Designing a nanobody against a ClpA/ClpB-like protein

A lone tryptophan sits among charged side chains on a helix of our target, a ClpA/ClpB-like protein from Dinghuibacter. It lies within the site where the starting nanobody is modelled to bind. All structures here are computed, and the verdicts on binding describe predicted interface quality, untested by experiment.

Target sequence, possibly a single domain: MPNPFSARAKEVLSFASEEAIRLDDHTLDTEHLLLGLIRQGNNYALTSFRHAHIDLDKLWKEAESASLLRGHSRRKPDLRLPLSRTATKVLERAEREARSLQSALIEPEHLVLALLRHKRNRAARILEQFSLGYEEFLRNLR

Starting nanobody: QVQLVESGGGLVQVGGSLRLSCVVSGSISNSILMGWYRQAPGKRREMVADILSTGSTNYAGSVKGRFTISRDNAKKTSYLQMNNVKPEDTGVYYCRLLKSQNYWGQGTQVTVSS

Folding the sequences together gives this model.
Amino acid sequence: MPNPFSARAKEVLSFASEEAIRLDDHTLDTEHLLLGLIRQGNNYALTSFRHAHIDLDKLWKEAESASLLRGHSRRKPDLRLPLSRTATKVLERAEREARSLQSALIEPEHLVLALLRHKRNRAARILEQFSLGYEEFLRNLR
Amino acid sequence: QVQLVESGGGLVQVGGSLRLSCVVSGSISNSILMGWYRQAPGKRREMVADILSTGSTNYAGSVKGRFTISRDNAKKTSYLQMNNVKPEDTGVYYCRLLKSQNYWGQGTQVTVSS
């Protein structure tokens, strides 16, 4: 449990779990991280999305659709869904992104950098549909 | 253009109640959620409650059981009912509307006094 995650990042993860449950998914995956970012509402990842002119309602709908297409889970009402293998790797990578930016804590923007560095995840593919890649997201943080 | 106007803030005694309102000018079509955030002096703006267009709600742990968010789409209004308020509830409360962008109100002050 120790503290590499900021309070905002913990809120994002909590919302992502709530969204995975709301959508009847069996795991917390990268598209739920996008929903969690948007629902949390006050983080620099969203500021960067605004600078990139990303339509948040369309992004939300794409992330919801990705979750729904994975099929229905019979797990209910467990509020502690396991992370997918892909989401686990994203969280591990986010620590490295935070360290490379000399941040003491993992912030929501580091989660997005981790998503975009290794595009083998649904959230990265969705963000690419909005023409957002790693370098552009990093520039928009400034 | 979308504008959000908060009202209902003011002074309230510890243990008392207050109801905040947020009226949206402009369209709320395709909105994803309406929400309330607050900021105490020297602190970051934090989430208090939100409600999805589908009616699903979420609350910060510090207010769960004491605050209730609701929305009236005909009036384009969200409400935050604050019950059993505590000194730590003091701050500026901001309304949020999420559709293609985040929209924020100007804020309304809530001060909890003993």

Numbering runs sequentially along each chain, without an antibody scheme. At the outset, the binder's CDR1 loop rests on target D57 and W60, CDR2 meets target R22, R39 and W60, and CDR3 hydrogen-bonds to the target's backbone. Framework residues join in too. Each candidate is made from the template, meaning the best design so far.

1. What do D50Y and S56D do together in CDR2? Prediction: computed affinity falls sharply. Binder D50 forms a salt bridge with target R39, while binder S56 only grazes target R22 and R39. The candidate has no reliable placement. Trading the acid for a bulky ring is a plausible cause, though the substitutions are not tested separately.

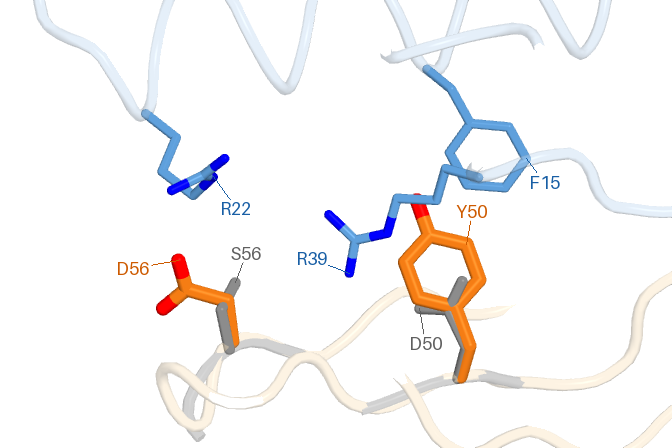
D50Y and S56D laid onto the template's pose, with old side chains gray, new ones orange, and target F15, R22 and R39 blue. Dashes in these pictures mark polar contacts in a single prediction; a bond that most other predictions lack is treated as absent in the text.

2. How does K99V in CDR3 fare? Prediction: the candidate is expected to bind far more weakly. Binder K99 makes a backbone-to-backbone hydrogen bond with target D57, and with valine the complex becomes uncertain. Valine has the same backbone groups, so the contacts do not explain this result.

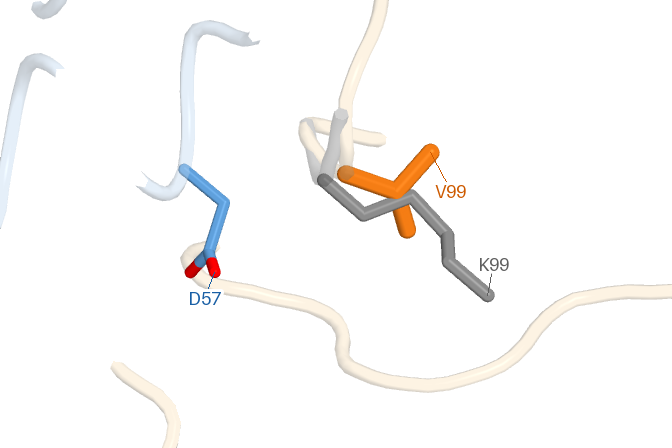
K99V beside target D57.

3. What about N102H, further along CDR3? Prediction: it severely impairs modelled binding. Binder N102 hydrogen-bonds to the backbone of target G41, in a loop, and no dependable binding mode emerges with histidine. The ring can also form hydrogen bonds, but perhaps not with the smaller amide's geometry.

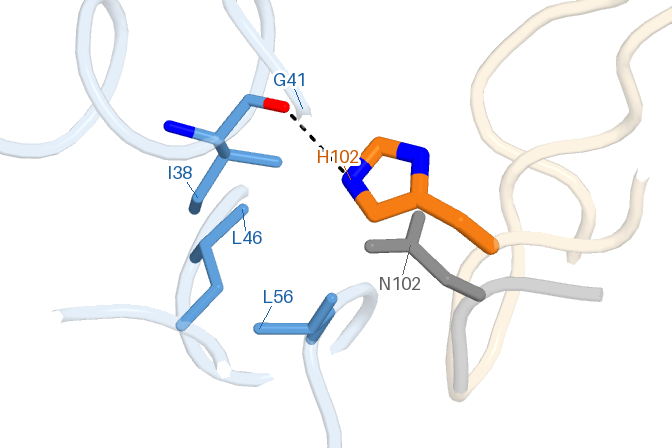
N102H with target I38, G41, L46 and L56.

4. What happens with I32R in CDR1? Prediction: computed affinity rises. Binder I32 lies against target D57 and W60. Arginine keeps the W60 contact and adds a salt bridge to D57, although it also presses against the like-charged target K61. A long side chain with a positive tip seems to suit an aromatic ring next to an acid. I32R is carried forward in the new template.

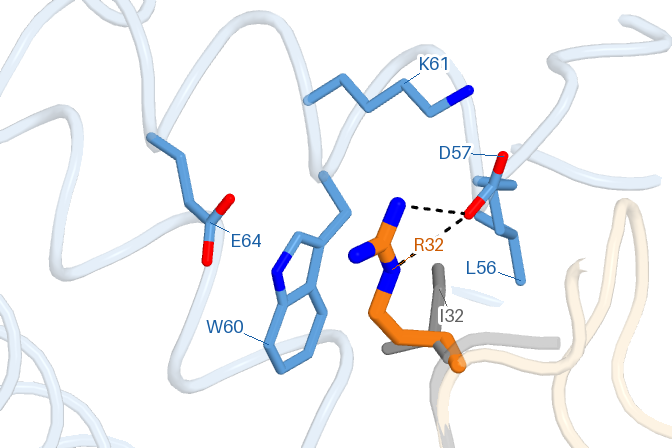
I32R with target L56, D57, W60, K61 and E64.

5. What comes of pairing D50G in CDR2 with L98E in CDR3? Prediction: much weaker binding is expected. In the template, binder D50 pairs with target R39, and binder L98 nestles against target I38, L56 and W60. The candidate cannot be placed with confidence. Either deleting the salt bridge or pushing a charge into a hydrophobic patch could be responsible.

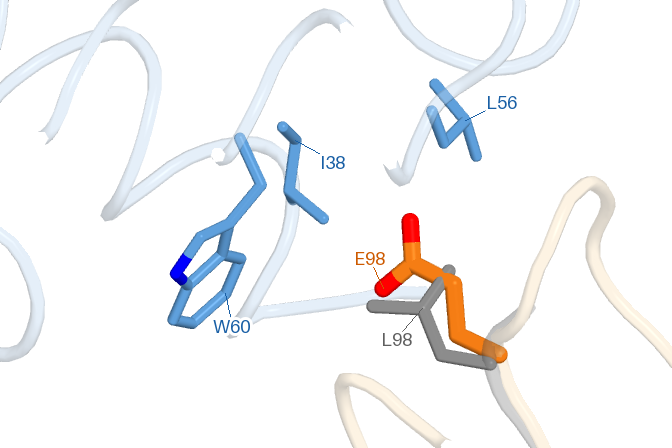
L98E overlaid on the template's pose, near target I38, L56 and W60.

6. How does R96F in CDR3 compare with the template? Prediction: modelled affinity drops steeply. Binder R96 hydrogen-bonds to the backbone of target I38 and R39. Phenylalanine's side chain has no donor to offer, which may be why no convincing complex forms.

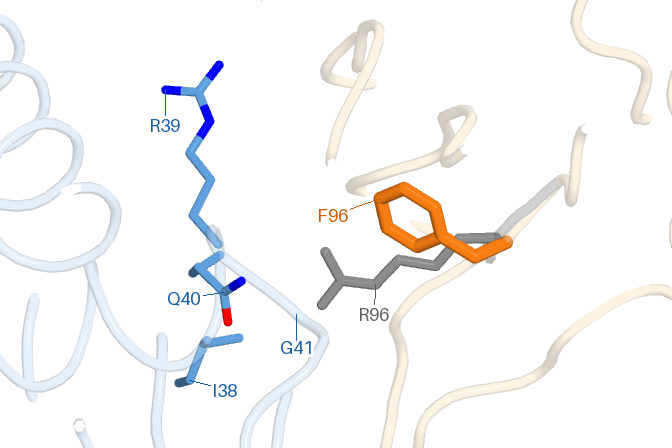
R96F laid onto the template's pose beside target I38, R39, Q40 and G41.

7. What if R32W in CDR1 comes with N58M in CDR2? Prediction: the pair greatly impairs computed binding. Tryptophan cannot reproduce binder R32's salt bridge to target D57. Binder N58 touches target F15 and hydrogen-bonds to target E18, a bond methionine is ill-equipped to make. The new contacts are unresolved, and either loss might matter.

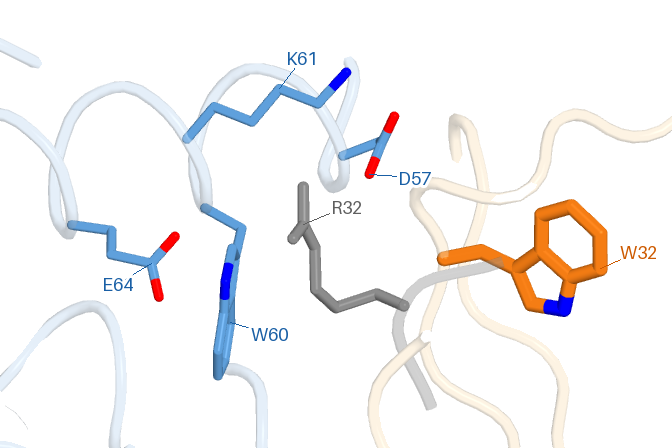
R32W among target D57, W60, K61 and E64.

8. What does K99V do now that the template carries R32? Prediction: modelled affinity is essentially unchanged. Binder V99 keeps lysine's backbone hydrogen bond to target D57. Given candidate 2, tolerance here apparently depends on the rest of the binder. The template retains K99.

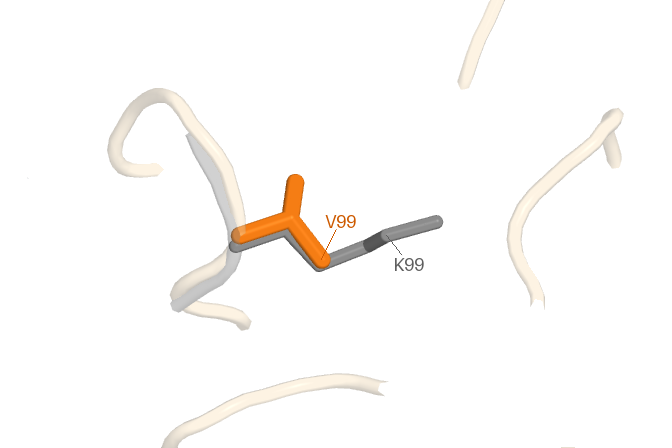
K99V, with no target residue near enough to draw.

9. Where does N102V in CDR3 lead? Prediction: the candidate is modelled to bind much more weakly. The hydrogen bond to target G41 disappears, and valine merely brushes target G41, L46 and L56. Binder R45 also loses its backbone hydrogen bond to target N42. Together with the histidine result, this suggests that asparagine's shape and polarity both count.

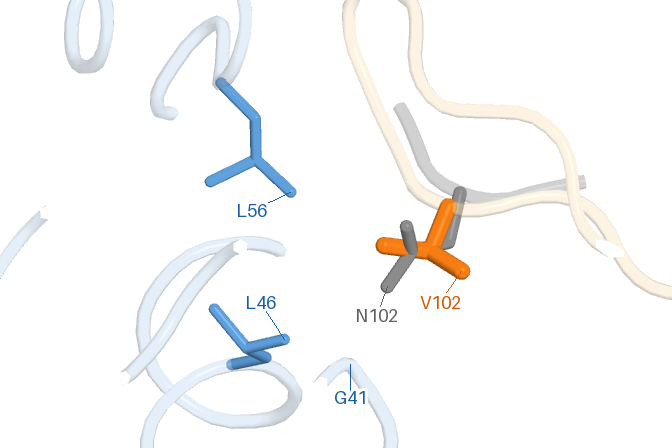
N102V with target G41, L46 and L56.

10. What is the effect of R96S in CDR3? Prediction: computed affinity falls a long way. Serine can donate a hydrogen bond, but it is probably too short to reach the backbone of target I38 and R39 as arginine does. The candidate's position on the target is uncertain.

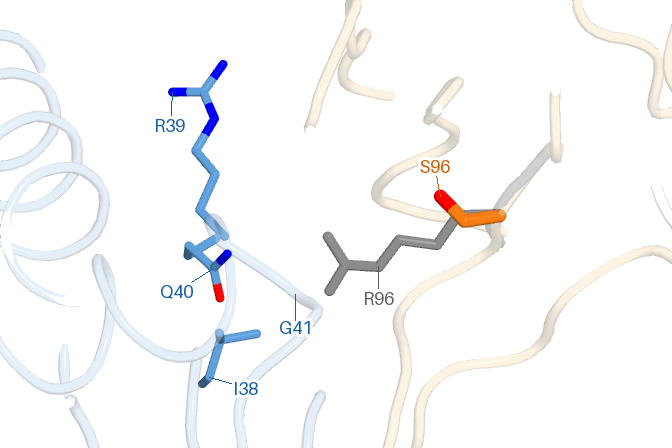
R96S superimposed on the template's pose, with target I38, R39, Q40 and G41.

11. How do L52E in CDR2 and S100Y in CDR3 perform? Prediction: they badly impair modelled binding. Binder L52 lies against target R22, R39 and W60, and binder S100 bonds backbone to backbone with target L56. No trustworthy arrangement emerges for the candidate. Glutamate may sacrifice useful packing, or tyrosine may crowd the backbone pairing.

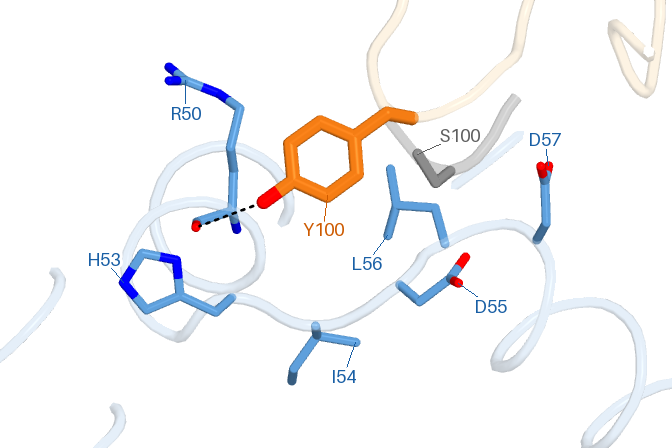
S100Y near target R50, H53, I54, D55, L56 and D57.

12. What about the conservative pair S56T in CDR2 and R96K in CDR3? Prediction: expected affinity is far lower. Binder S56 hardly reaches target R39, whereas binder R96 bonds to the backbone of target I38 and R39. Lysine keeps the charge but lacks arginine's flat array of donors. That could explain the poorly defined complex, although S56T cannot be excluded.

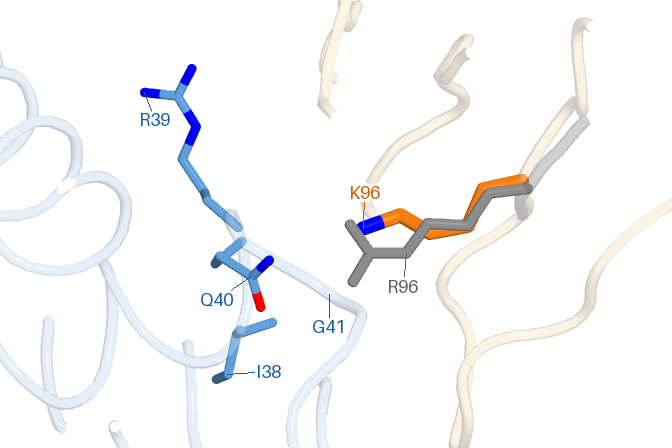
R96K beside target I38, R39, Q40 and G41.

13. What does R32Y do in CDR1? Prediction: computed binding weakens greatly. Binder R32 pairs with target D57 and leans on target W60 and K61, while the tyrosine candidate finds no reliable fit. An aromatic neighbour for W60 seems a poor exchange for the salt bridge.

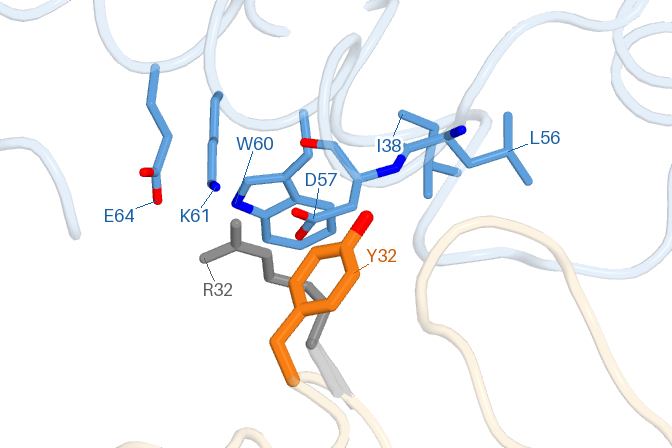
R32Y laid onto the template's pose, near target D57, W60, K61 and E64.

14. What happens when L33V in CDR1 accompanies R96S? Prediction: modelled affinity plunges. Binder L33 only skims target R39, while binder R96 holds the backbone of target I38 and R39. The candidate's contacts cannot be assigned. R96S causes a large predicted loss alone, so this says little about valine.

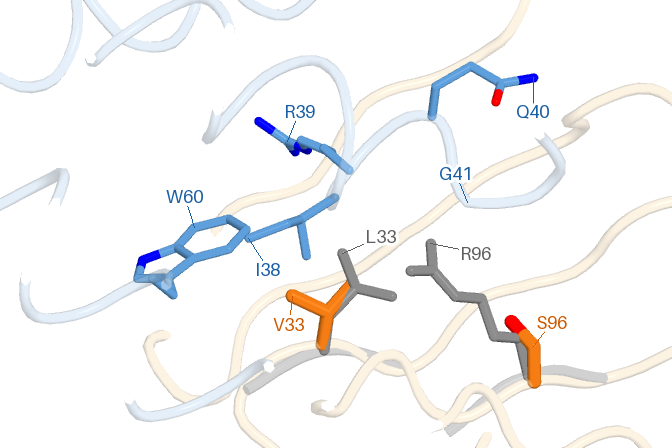
R96S and L33V overlaid on the template's pose, with target I38, R39, Q40, G41 and W60.

15. How does L52K in CDR2 turn out? Prediction: the candidate is expected to bind far more weakly. Lysine gains a salt bridge to target E19 and still touches target R39, which binder N58 now meets too. However, it gives up leucine's packing on target R22 and W60 and brings positive charge close to R22 and R39. Those costs seem to outweigh the new bridge.

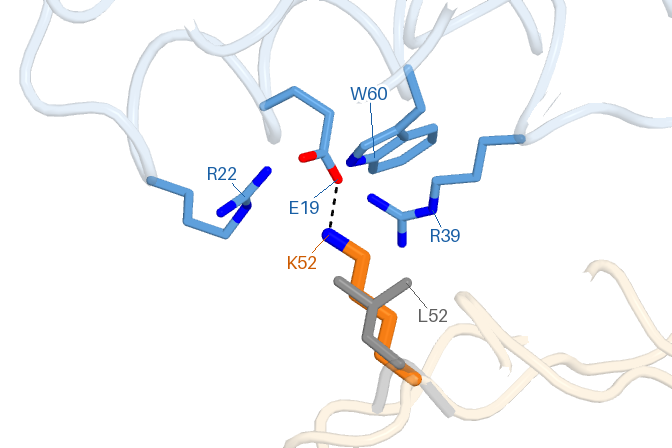
L52K among target E19, R22, R39 and W60.

16. What do L52Y and N58G do together in CDR2? Prediction: the candidate is modelled to bind more tightly. Tyrosine keeps leucine's packing on target R39 and W60, loses that on target R22, and hydrogen-bonds to target E19. Glycine gives up asparagine's contacts with target F15 and E18 and only grazes R39, against which binder L33 now settles. Reaching E19 with an uncharged ring may be the advantage, but neither substitution can be credited alone. Both enter the template.

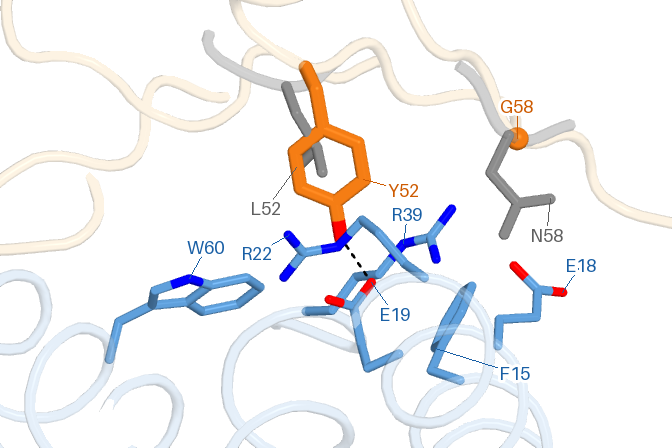
L52Y and N58G with target F15, E18, E19, R22, R39 and W60.

17. What follows from L33Q in CDR1? Prediction: it strongly impairs computed binding. Binder L33 rests on target R39 in this template, and with glutamine the docking becomes uncertain. A polar amide may be less suited than leucine to lying along the arginine's side chain.

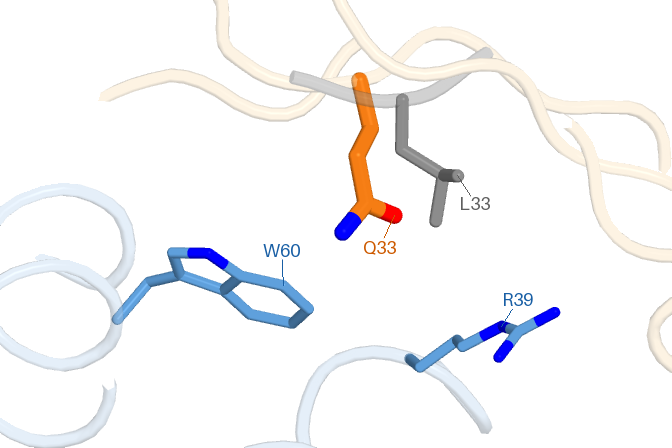
L33Q beside target R39 and W60.

18. How does D50S in CDR2 fare? Prediction: modelled affinity falls markedly. The salt bridge to target R39 dwindles to a glancing contact, and binder Y37 loses its hydrogen bond to that residue's backbone. Binder Y37 gains packing on target N42, and binder R45 a backbone hydrogen bond to target R8, but these apparently cannot compensate.

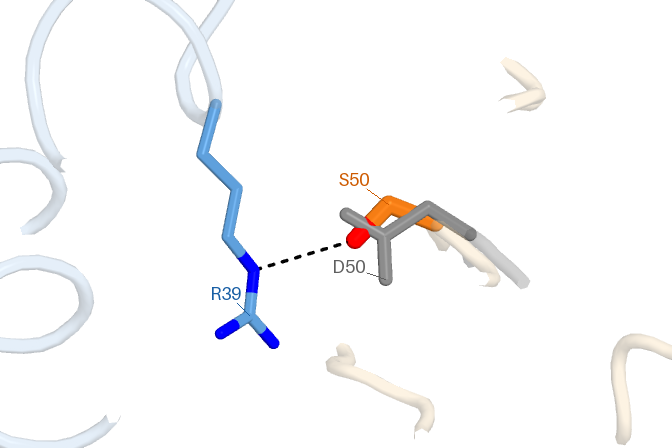
D50S next to target R39.

The best design overall is candidate 16, carrying I32R, L52Y and N58G. It is predicted to bind much more tightly than the starting nanobody, with moderate confidence in the modelled interface.

Final sequence: QVQLVESGGGLVQVGGSLRLSCVVSGSISNSRLMGWYRQAPGKRREMVADIYSTGSTGYAGSVKGRFTISRDNAKKTSYLQMNNVKPEDTGVYYCRLLKSQNYWGQGTQVTVSS

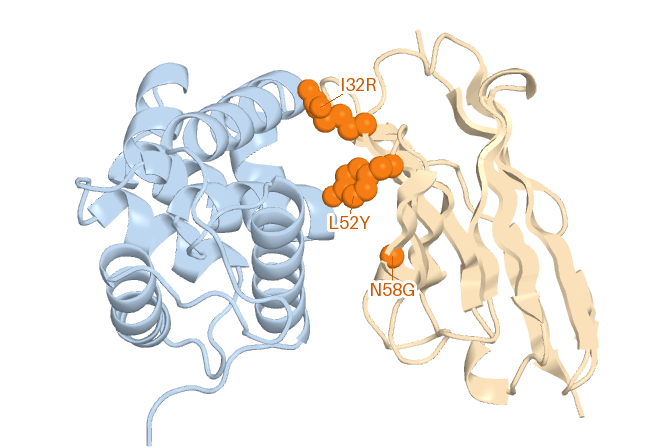
The final complex, with the target pale blue, the binder pale orange, and the side chains changed from the start as orange spheres.

What does this target want from a binder? The predictions favor surrounding target R39, with an acid at binder position 50 for the salt bridge and with binder L33 and Y52 packed alongside. Position 52 does best as an uncharged tyrosine that spans target W60 and E19, a result seen only together with glycine at 58. At binder position 32 they favor arginine, which in the final model lies on target W60 and pairs with target D57 and E64.

In CDR3, they favor keeping binder R96 and N102 to hydrogen-bond with the target's backbone, and probably the hydrophobic L98 against target I38 and L56. Binder K99 and S100 bond through their own backbones, though that does not make their side chains freely replaceable. In the framework, binder Y37, R45 and M47 add contacts whose importance is untested.

The predictions argue against aromatic rings at binder position 32, a positive charge at 52 beside the target's arginines, glutamine at 33, and removing the acid at 50. They also disfavor every tested replacement of binder R96 or N102, where the target's backbone seems to need a donor of just the fitting length and shape.